The target is the ribosomal silencing factor RsfS from a Deltaproteobacteria bacterium.

Target sequence: MDSRERAFLIGQLAEEKKASKVTVLDLAGLTDIADFFVIADGASERQVRTIAETVELEMKNRGVRPVSVEGMDEGRWVIIDYGDVIAHVFLEPLRELYDLESLWIEAKRYNPEGENKI

Starting minibinder sequence: MSEDREEDFAELYEKLKKKLSAFFRALVRKFEKENAGETDREARREKFQKIMKEEFERLESVLESGNPEELKKLLEELEEAQ

Predicted structure:
Amino acid sequence: MDSRERAFLIGQLAEEKKASKVTVLDLAGLTDIADFFVIADGASERQVRTIAETVELEMKNRGVRPVSVEGMDEGRWVIIDYGDVIAHVFLEPLRELYDLESLWIEAKRYNPEGENKI
Amino acid sequence: MSEDREEDFAELYEKLKKKLSAFFRALVRKFEKENAGETDREARREKFQKIMKEEFERLESVLESGNPEELKKLLEELEEAQ
């Protein structure tokens, strides 16, 4: 499973757990930090944790373990680092405030089904 | 008139978002330049995440205060960073 397939799978899992506005951000060629971000939000700290825990569990069941996980206990900004793909699950108001997507305005954006959202 | 009510909070918030976006893009460029020689992508990501979390936590603290004067001070700081 390549990094692109992994990114869309993570996005689909988050969407199945009712994460909002799930976006796959293609960063390849724009930065050396990662090839993809998957960005989603939840309405509460508990929902954010549930989304992130589900993603982690389902990826583990497919043999994919994260390098690190941060922020899970607080449920405000959970970062699940899969190497070339980094998942970000935010509490909704914090996603709007931090606006990670604007850091690379030129990046291609997709919904979890692979449609370009621009 | 005393129309300096915190309707400006919404305006200040929108101004903040615009300035923060530019500030964080400059921070990302500086980070990438200073760390271009680091071939360990995990170490680079950890450092990036730490820097971004620290800056976002500072921003969140100012906003949670609910104090427009603190927000205005932050806006002035961000303008100087440009």

All structures here are computed models of the binder with its target, and all binding outcomes are predictions drawn from them, not measurements.

Predicted binding strength for the E42I variant seems level with the reference, the best design so far, which for now is the starting sequence. Glu42, in the binder's second helix, rests against Val67 on a target strand. Isoleucine could in principle suit that nonpolar neighbor, but it makes no lasting contact, while binder Val28 picks up target Leu103. The original contact appears dispensable, and Glu42 stays.

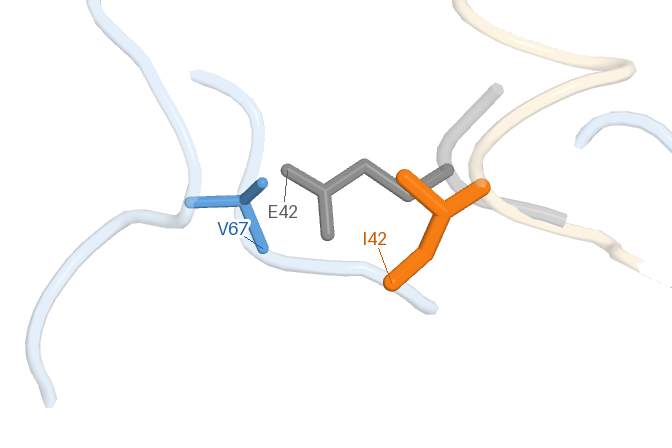
E42I is shown near target Val67, with the old side chain in gray, the new one in orange and target residues in blue. Throughout, dashed lines are the polar contacts of just the one model drawn; a bond that most other predictions lack is treated as absent in the text.

The E57D variant is predicted to bind about as strongly as the reference. Neither glutamate nor the shorter aspartate engages the target from this second-helix position, and the charge is the same. Binder Val28 again reaches target Leu103, but the mutation is not kept.

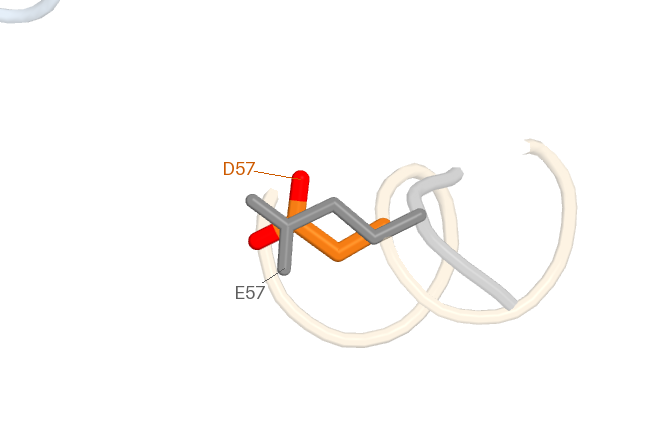
E57D is shown with no target residue close enough to draw.

For F56Y with L63R, the prediction is weakened binding relative to the reference. Both positions are in the second helix, where Phe56 lies against target Trp77, Tyr98 and Leu100, and Leu63 against target Leu97. The variant cannot be placed reliably, so its contacts are unknown. Adding a hydroxyl and a charge to a largely nonpolar surface is a plausible cost, though the two effects cannot be separated. Neither mutation is kept.

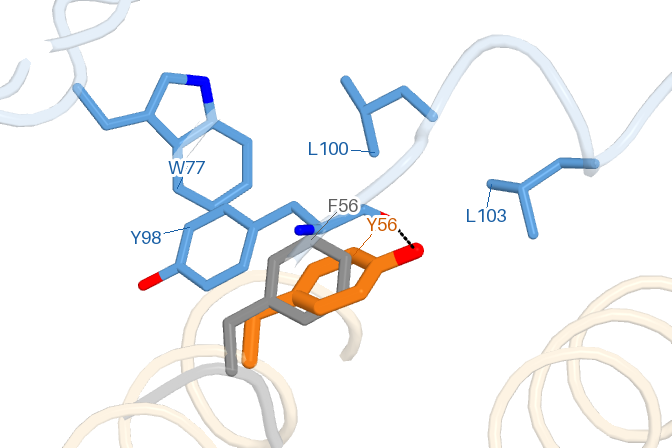
F56Y is shown with target Trp77, Tyr98, Leu100 and Leu103.

R44T with R45M makes no real difference to predicted binding. In the second helix, Arg44 lies against target Asp32, whereas threonine only grazes Ile33. Arg45 forms a salt bridge to target Asp81, hydrogen-bonds to the Gly83 backbone and touches Ile33 and Ile86; methionine retains only Ile86. Elsewhere, binder Glu32 gains a hydrogen bond to target Trp104, and binder Phe56 loses target Leu100. The arginine network looks important yet seems replaceable, at least in this pairing. The reference is unchanged.

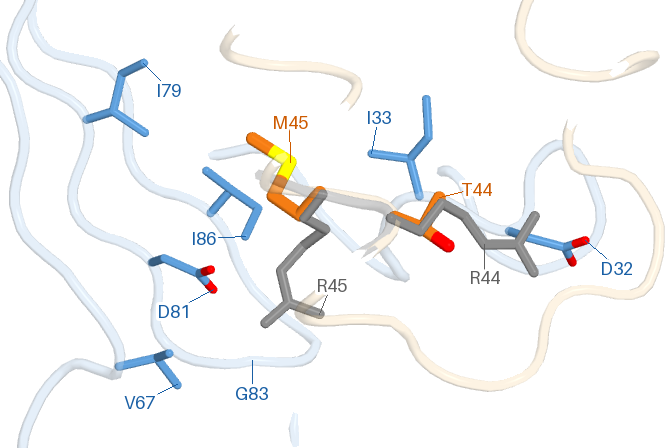
R44T and R45M are shown with target Asp32, Ile33, Val67, Ile79, Asp81, Gly83 and Ile86.

Predicted binding strength for the Y13K and F56W variant is far lower than for the reference. Tyr13, in the binder's first helix, covers target Leu97, and lysine replaces its ring with a flexible, charged chain. Tryptophan may be too bulky for the space Phe56 fills beside target Trp77 and Tyr98. The model finds no dependable arrangement for the complex, and either mutation could be responsible. Both are dropped.

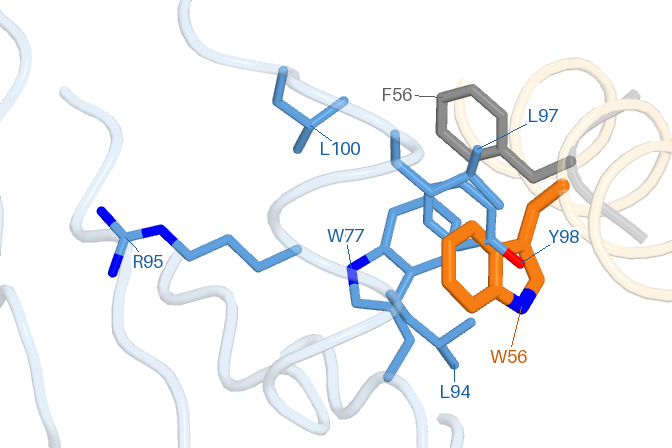
F56W is shown with target Trp77, Leu94, Arg95, Leu97, Tyr98 and Leu100, with the variant overlaid on the earlier design's pose.

It seems from the model that the E60V variant binds more strongly than the reference. Glu60, in the second helix, has a salt bridge to target Arg76, a hydrogen bond to Tyr98 and a contact with Leu94. Valine keeps only Leu94. Around it, binder Phe24 and the backbone of binder Met52 now engage target Tyr98, and binder Val28 meets target Leu103, although Phe56 loses target Leu100. A small nonpolar group probably suits this spot better than a carboxylate, which must shed water to sit beside a leucine. This variant becomes the reference.

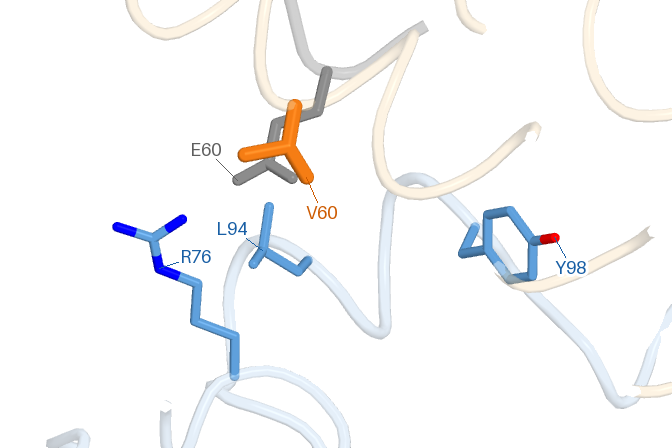
E60V is shown with target Arg76, Leu94 and Tyr98.

For K53M, the predicted binding is unchanged relative to the reference. Lys53, in the second helix, lies across the target's strand residues Trp77 and Ile79 and hydrogen-bonds to the Trp77 backbone. Methionine preserves the packing without that bond, and binder Val60 gains contact with target Arg76. A long aliphatic chain seems to be enough here, with or without a charged tip. Lys53 stays.

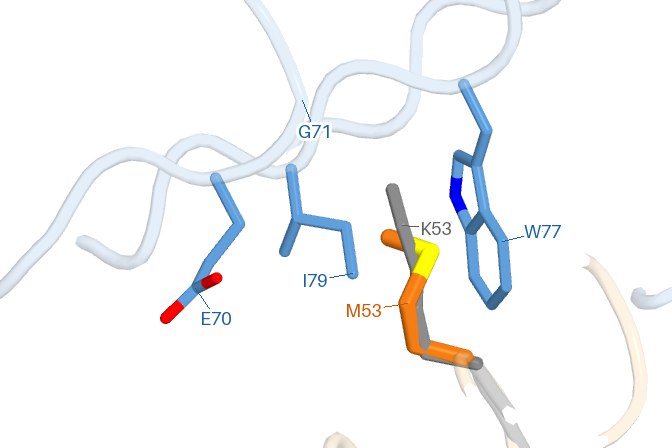
K53M is shown with target Glu70, Gly71, Trp77 and Ile79.

F48E makes predicted binding much weaker. Phe48, in the second helix, sits against Ile33 in a target loop, and with glutamate the binder has no trustworthy placement. The likely cause is the exchange of a hydrophobic ring for a negative charge beside an isoleucine, on a loop that already carries Asp32 and Asp35. Phe48 is retained, and its short list of partners evidently understates its role.

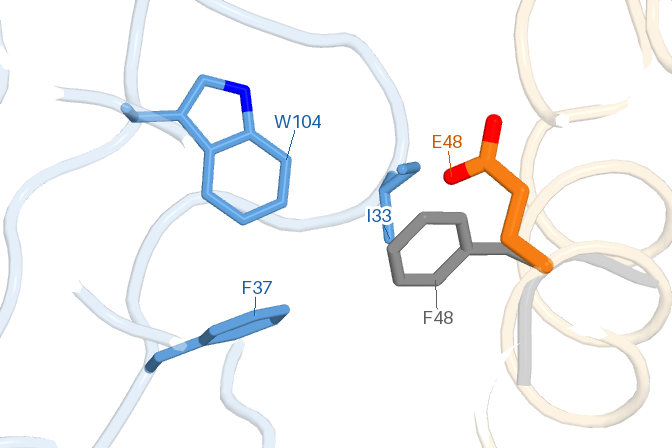
F48E is shown with target Ile33, Phe37 and Trp104, with the variant superimposed on the earlier design's pose.

Computed binding strength for the E32S variant seems level with the reference. The binder's Glu32, in the first helix, hydrogen-bonds to Thr31 in the same target loop, while the shorter serine holds no contact. That bond apparently adds little, perhaps because water serves both partners equally well. The mutation is not kept.

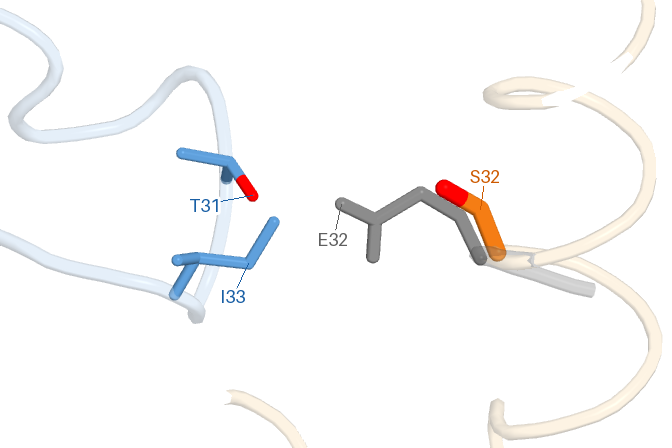
E32S is shown with target Thr31 and Ile33.

The F31L variant is expected to bind about as strongly as the reference. The binder's Phe31, also in the first helix, touches target Ile33, and leucine falls out of contact. Binder Glu32 loses its bond to target Thr31, while binder Leu16 and Val60 reach target Leu97 and Arg76, respectively. This ring looks less important to the loop than that of binder Phe48, although leucine is a much milder test than glutamate. Phe31 stays.

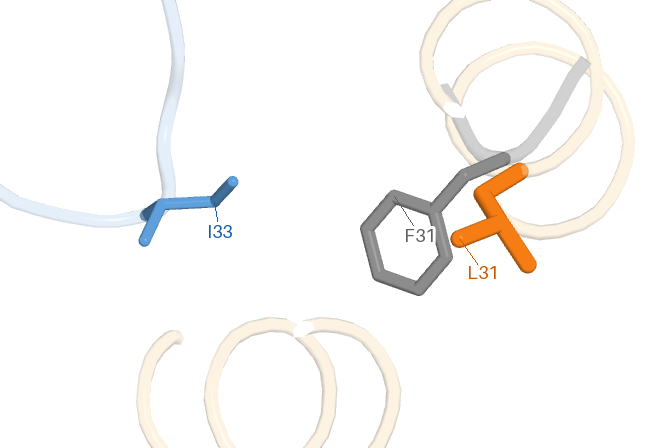
F31L is shown with target Ile33.

For E32F with R44K, the prediction is improved binding relative to the reference. Binder Phe32 trades the hydrogen bond to target Thr31 for nonpolar contact with Ile33. Lys44 keeps the arginine's contact with target Asp32, forms a salt bridge to it and also reaches Ile33. Binder Arg41 gains a salt bridge to target Asp84 and binder Arg45 a hydrogen bond to the target's Ile33 backbone, while binder Arg25 leaves target Leu103. Covering the loop's isoleucine while pairing with its acids is a plausible explanation, but neither mutation is tested alone. Both enter the reference.

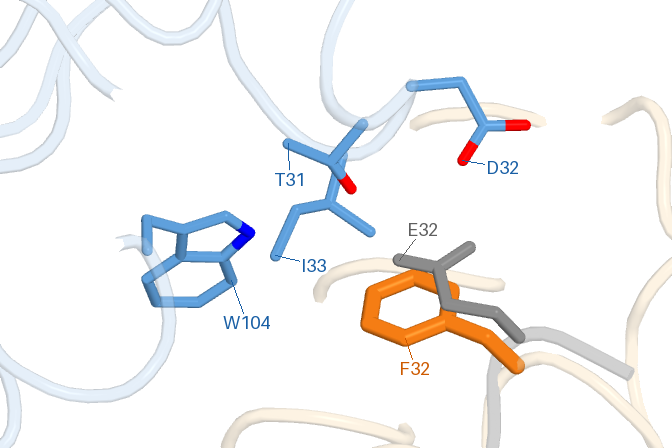
E32F is shown with target Thr31, Asp32, Ile33 and Trp104.

V60E makes predicted binding weaker. The returning glutamate restores the salt bridge to target Arg76 and the hydrogen bond to Tyr98, but gives up valine's contact with Leu94. Binder Phe24, Arg41 and Phe56 also lose target Tyr98, Asp84 and Arg76, respectively. The models therefore prefer valine in both backgrounds, suggesting that these polar bonds do not repay the packing they disturb. Val60 stays.

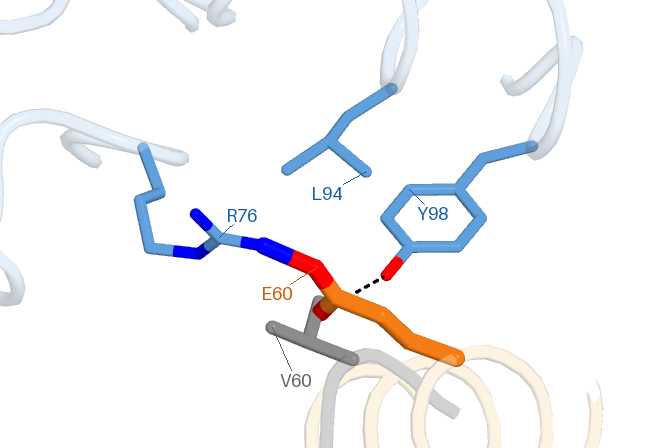
V60E is shown with target Arg76, Leu94 and Tyr98.

Predicted binding strength for the K17M and R41K variant seems lower than for the reference. In the first helix, methionine touches target Leu97 just as Lys17 does. In the second, Arg41 hydrogen-bonds to the target's Asp32 backbone and forms salt bridges to Asp35 and Asp84, whereas lysine merely rests against Asp32 and Ile33. Binder Gln49 gains a hydrogen bond to target Asp81. The visible losses are at position 41, but that does not establish which mutation is costly. Neither is kept.

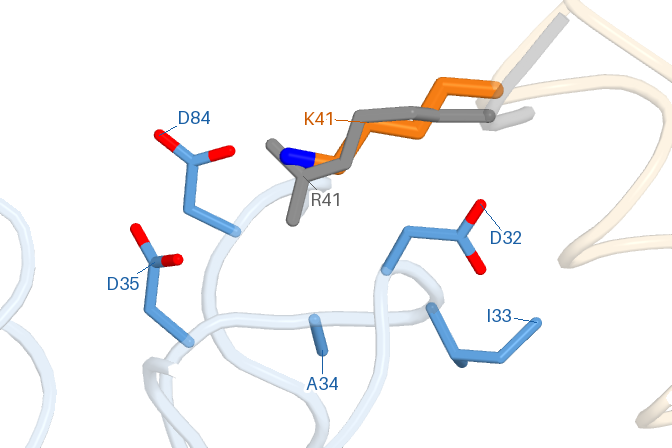
R41K is shown with target Asp32, Ile33, Ala34, Asp35 and Asp84.

The F56V variant is predicted to bind far less strongly than the reference. By this stage, binder Phe56 nestles among target Arg76, Trp77, Phe90, Leu94 and Tyr98. Valine is hydrophobic but probably too short to fill that aromatic-rich pocket, and the complex can no longer be modeled with confidence. This single mutation points to Phe56 as an anchor, consistent with the earlier paired variants carrying tyrosine or tryptophan. Phe56 is retained.

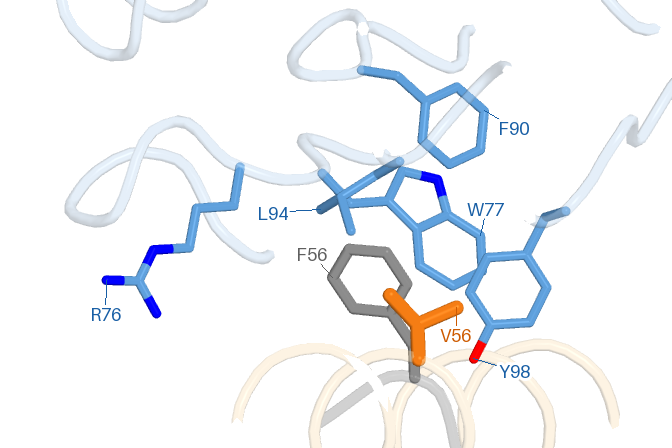
F56V is shown with target Arg76, Trp77, Phe90, Leu94 and Tyr98.

For R41Q, predicted binding is unchanged relative to the reference. Glutamine only brushes target Asp32, giving up the backbone hydrogen bond and the salt bridges to target Asp35 and Asp84. Losing those bonds is thus unlikely, by itself, to explain the K17M and R41K result. The cost there may come from Met17, from lysine specifically or from the combination. Arg41 stays.

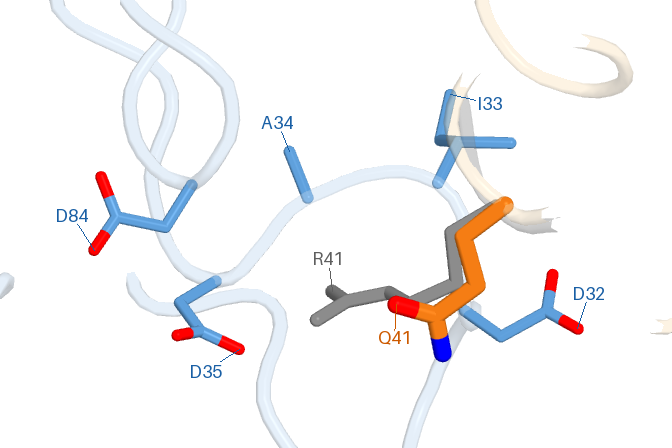
R41Q is shown with target Asp32, Ile33, Ala34, Asp35 and Asp84.

F24N makes predicted binding much stronger. Phe24, in the first helix, lies against target Tyr98, and the smaller, polar asparagine keeps that contact. Binder Leu16 now reaches target Leu97, binder Leu20 meets target Tyr98 and binder Arg25 regains target Leu103, while Arg41 loses its salt bridge to target Asp84. Removing the ring may let the first helix settle more snugly against the target's helical residues, though the contacts do not fully explain so large a gain. The mutation is kept.

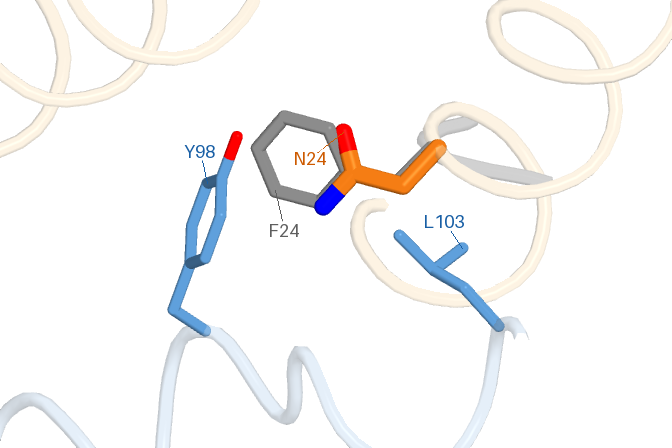
F24N is shown with target Tyr98 and Leu103.

The best design overall combines F24N, E32F, R44K and E60V. It has a confidently modeled interface and is predicted to bind far more strongly than the starting design.

Final sequence: MSEDREEDFAELYEKLKKKLSAFNRALVRKFFKENAGETDREAKREKFQKIMKEEFERLVSVLESGNPEELKKLLEELEEAQ

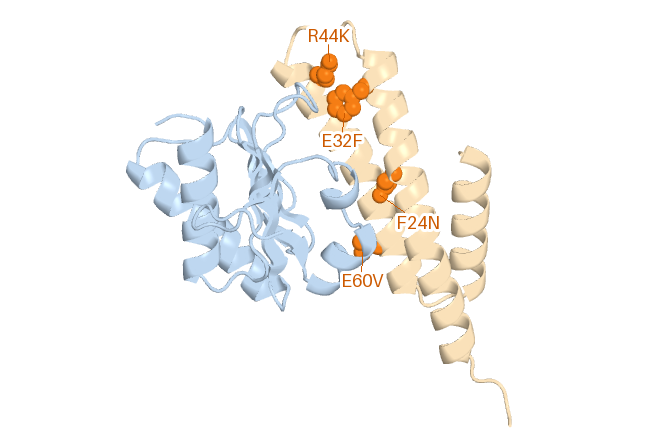
The final complex is shown with the target in pale blue, the binder in pale orange and the side chains that differ from the start as orange spheres.

The predictions favor a binder that covers two hydrophobic regions of RsfS. The first is formed by target Trp77, Phe90, Leu94, Leu97 and Tyr98. It takes phenylalanine at binder position 56, valine in preference to glutamate at 60, and asparagine in preference to phenylalanine at 24. Binder Tyr13, Leu16, Lys17, Leu20 and Leu59 surround target Leu97, while binder Met52 and Glu55 hydrogen-bond to target Tyr98. The second region centers on target Ile33 and favors phenylalanine at binder position 48, along with the pairing of Phe32, which also touches target Thr31 and Trp104, and Lys44, which pairs with target Asp32.

Polar contacts appear more negotiable. Binder Arg41 and Arg45 complement the target's aspartates, yet variants lacking either can match the reference in predicted binding, and positions 31, 42, 53 and 57 each tolerate the substitution tried. The models argue against shrinking Phe56, placing an acid at 48 or 60, or restoring the bulky ring at 24. They also disfavor the pairs F56Y with L63R, Y13K with F56W, and K17M with R41K. On this target, well-fitted nonpolar packing is generally predicted to matter more than an extra salt bridge.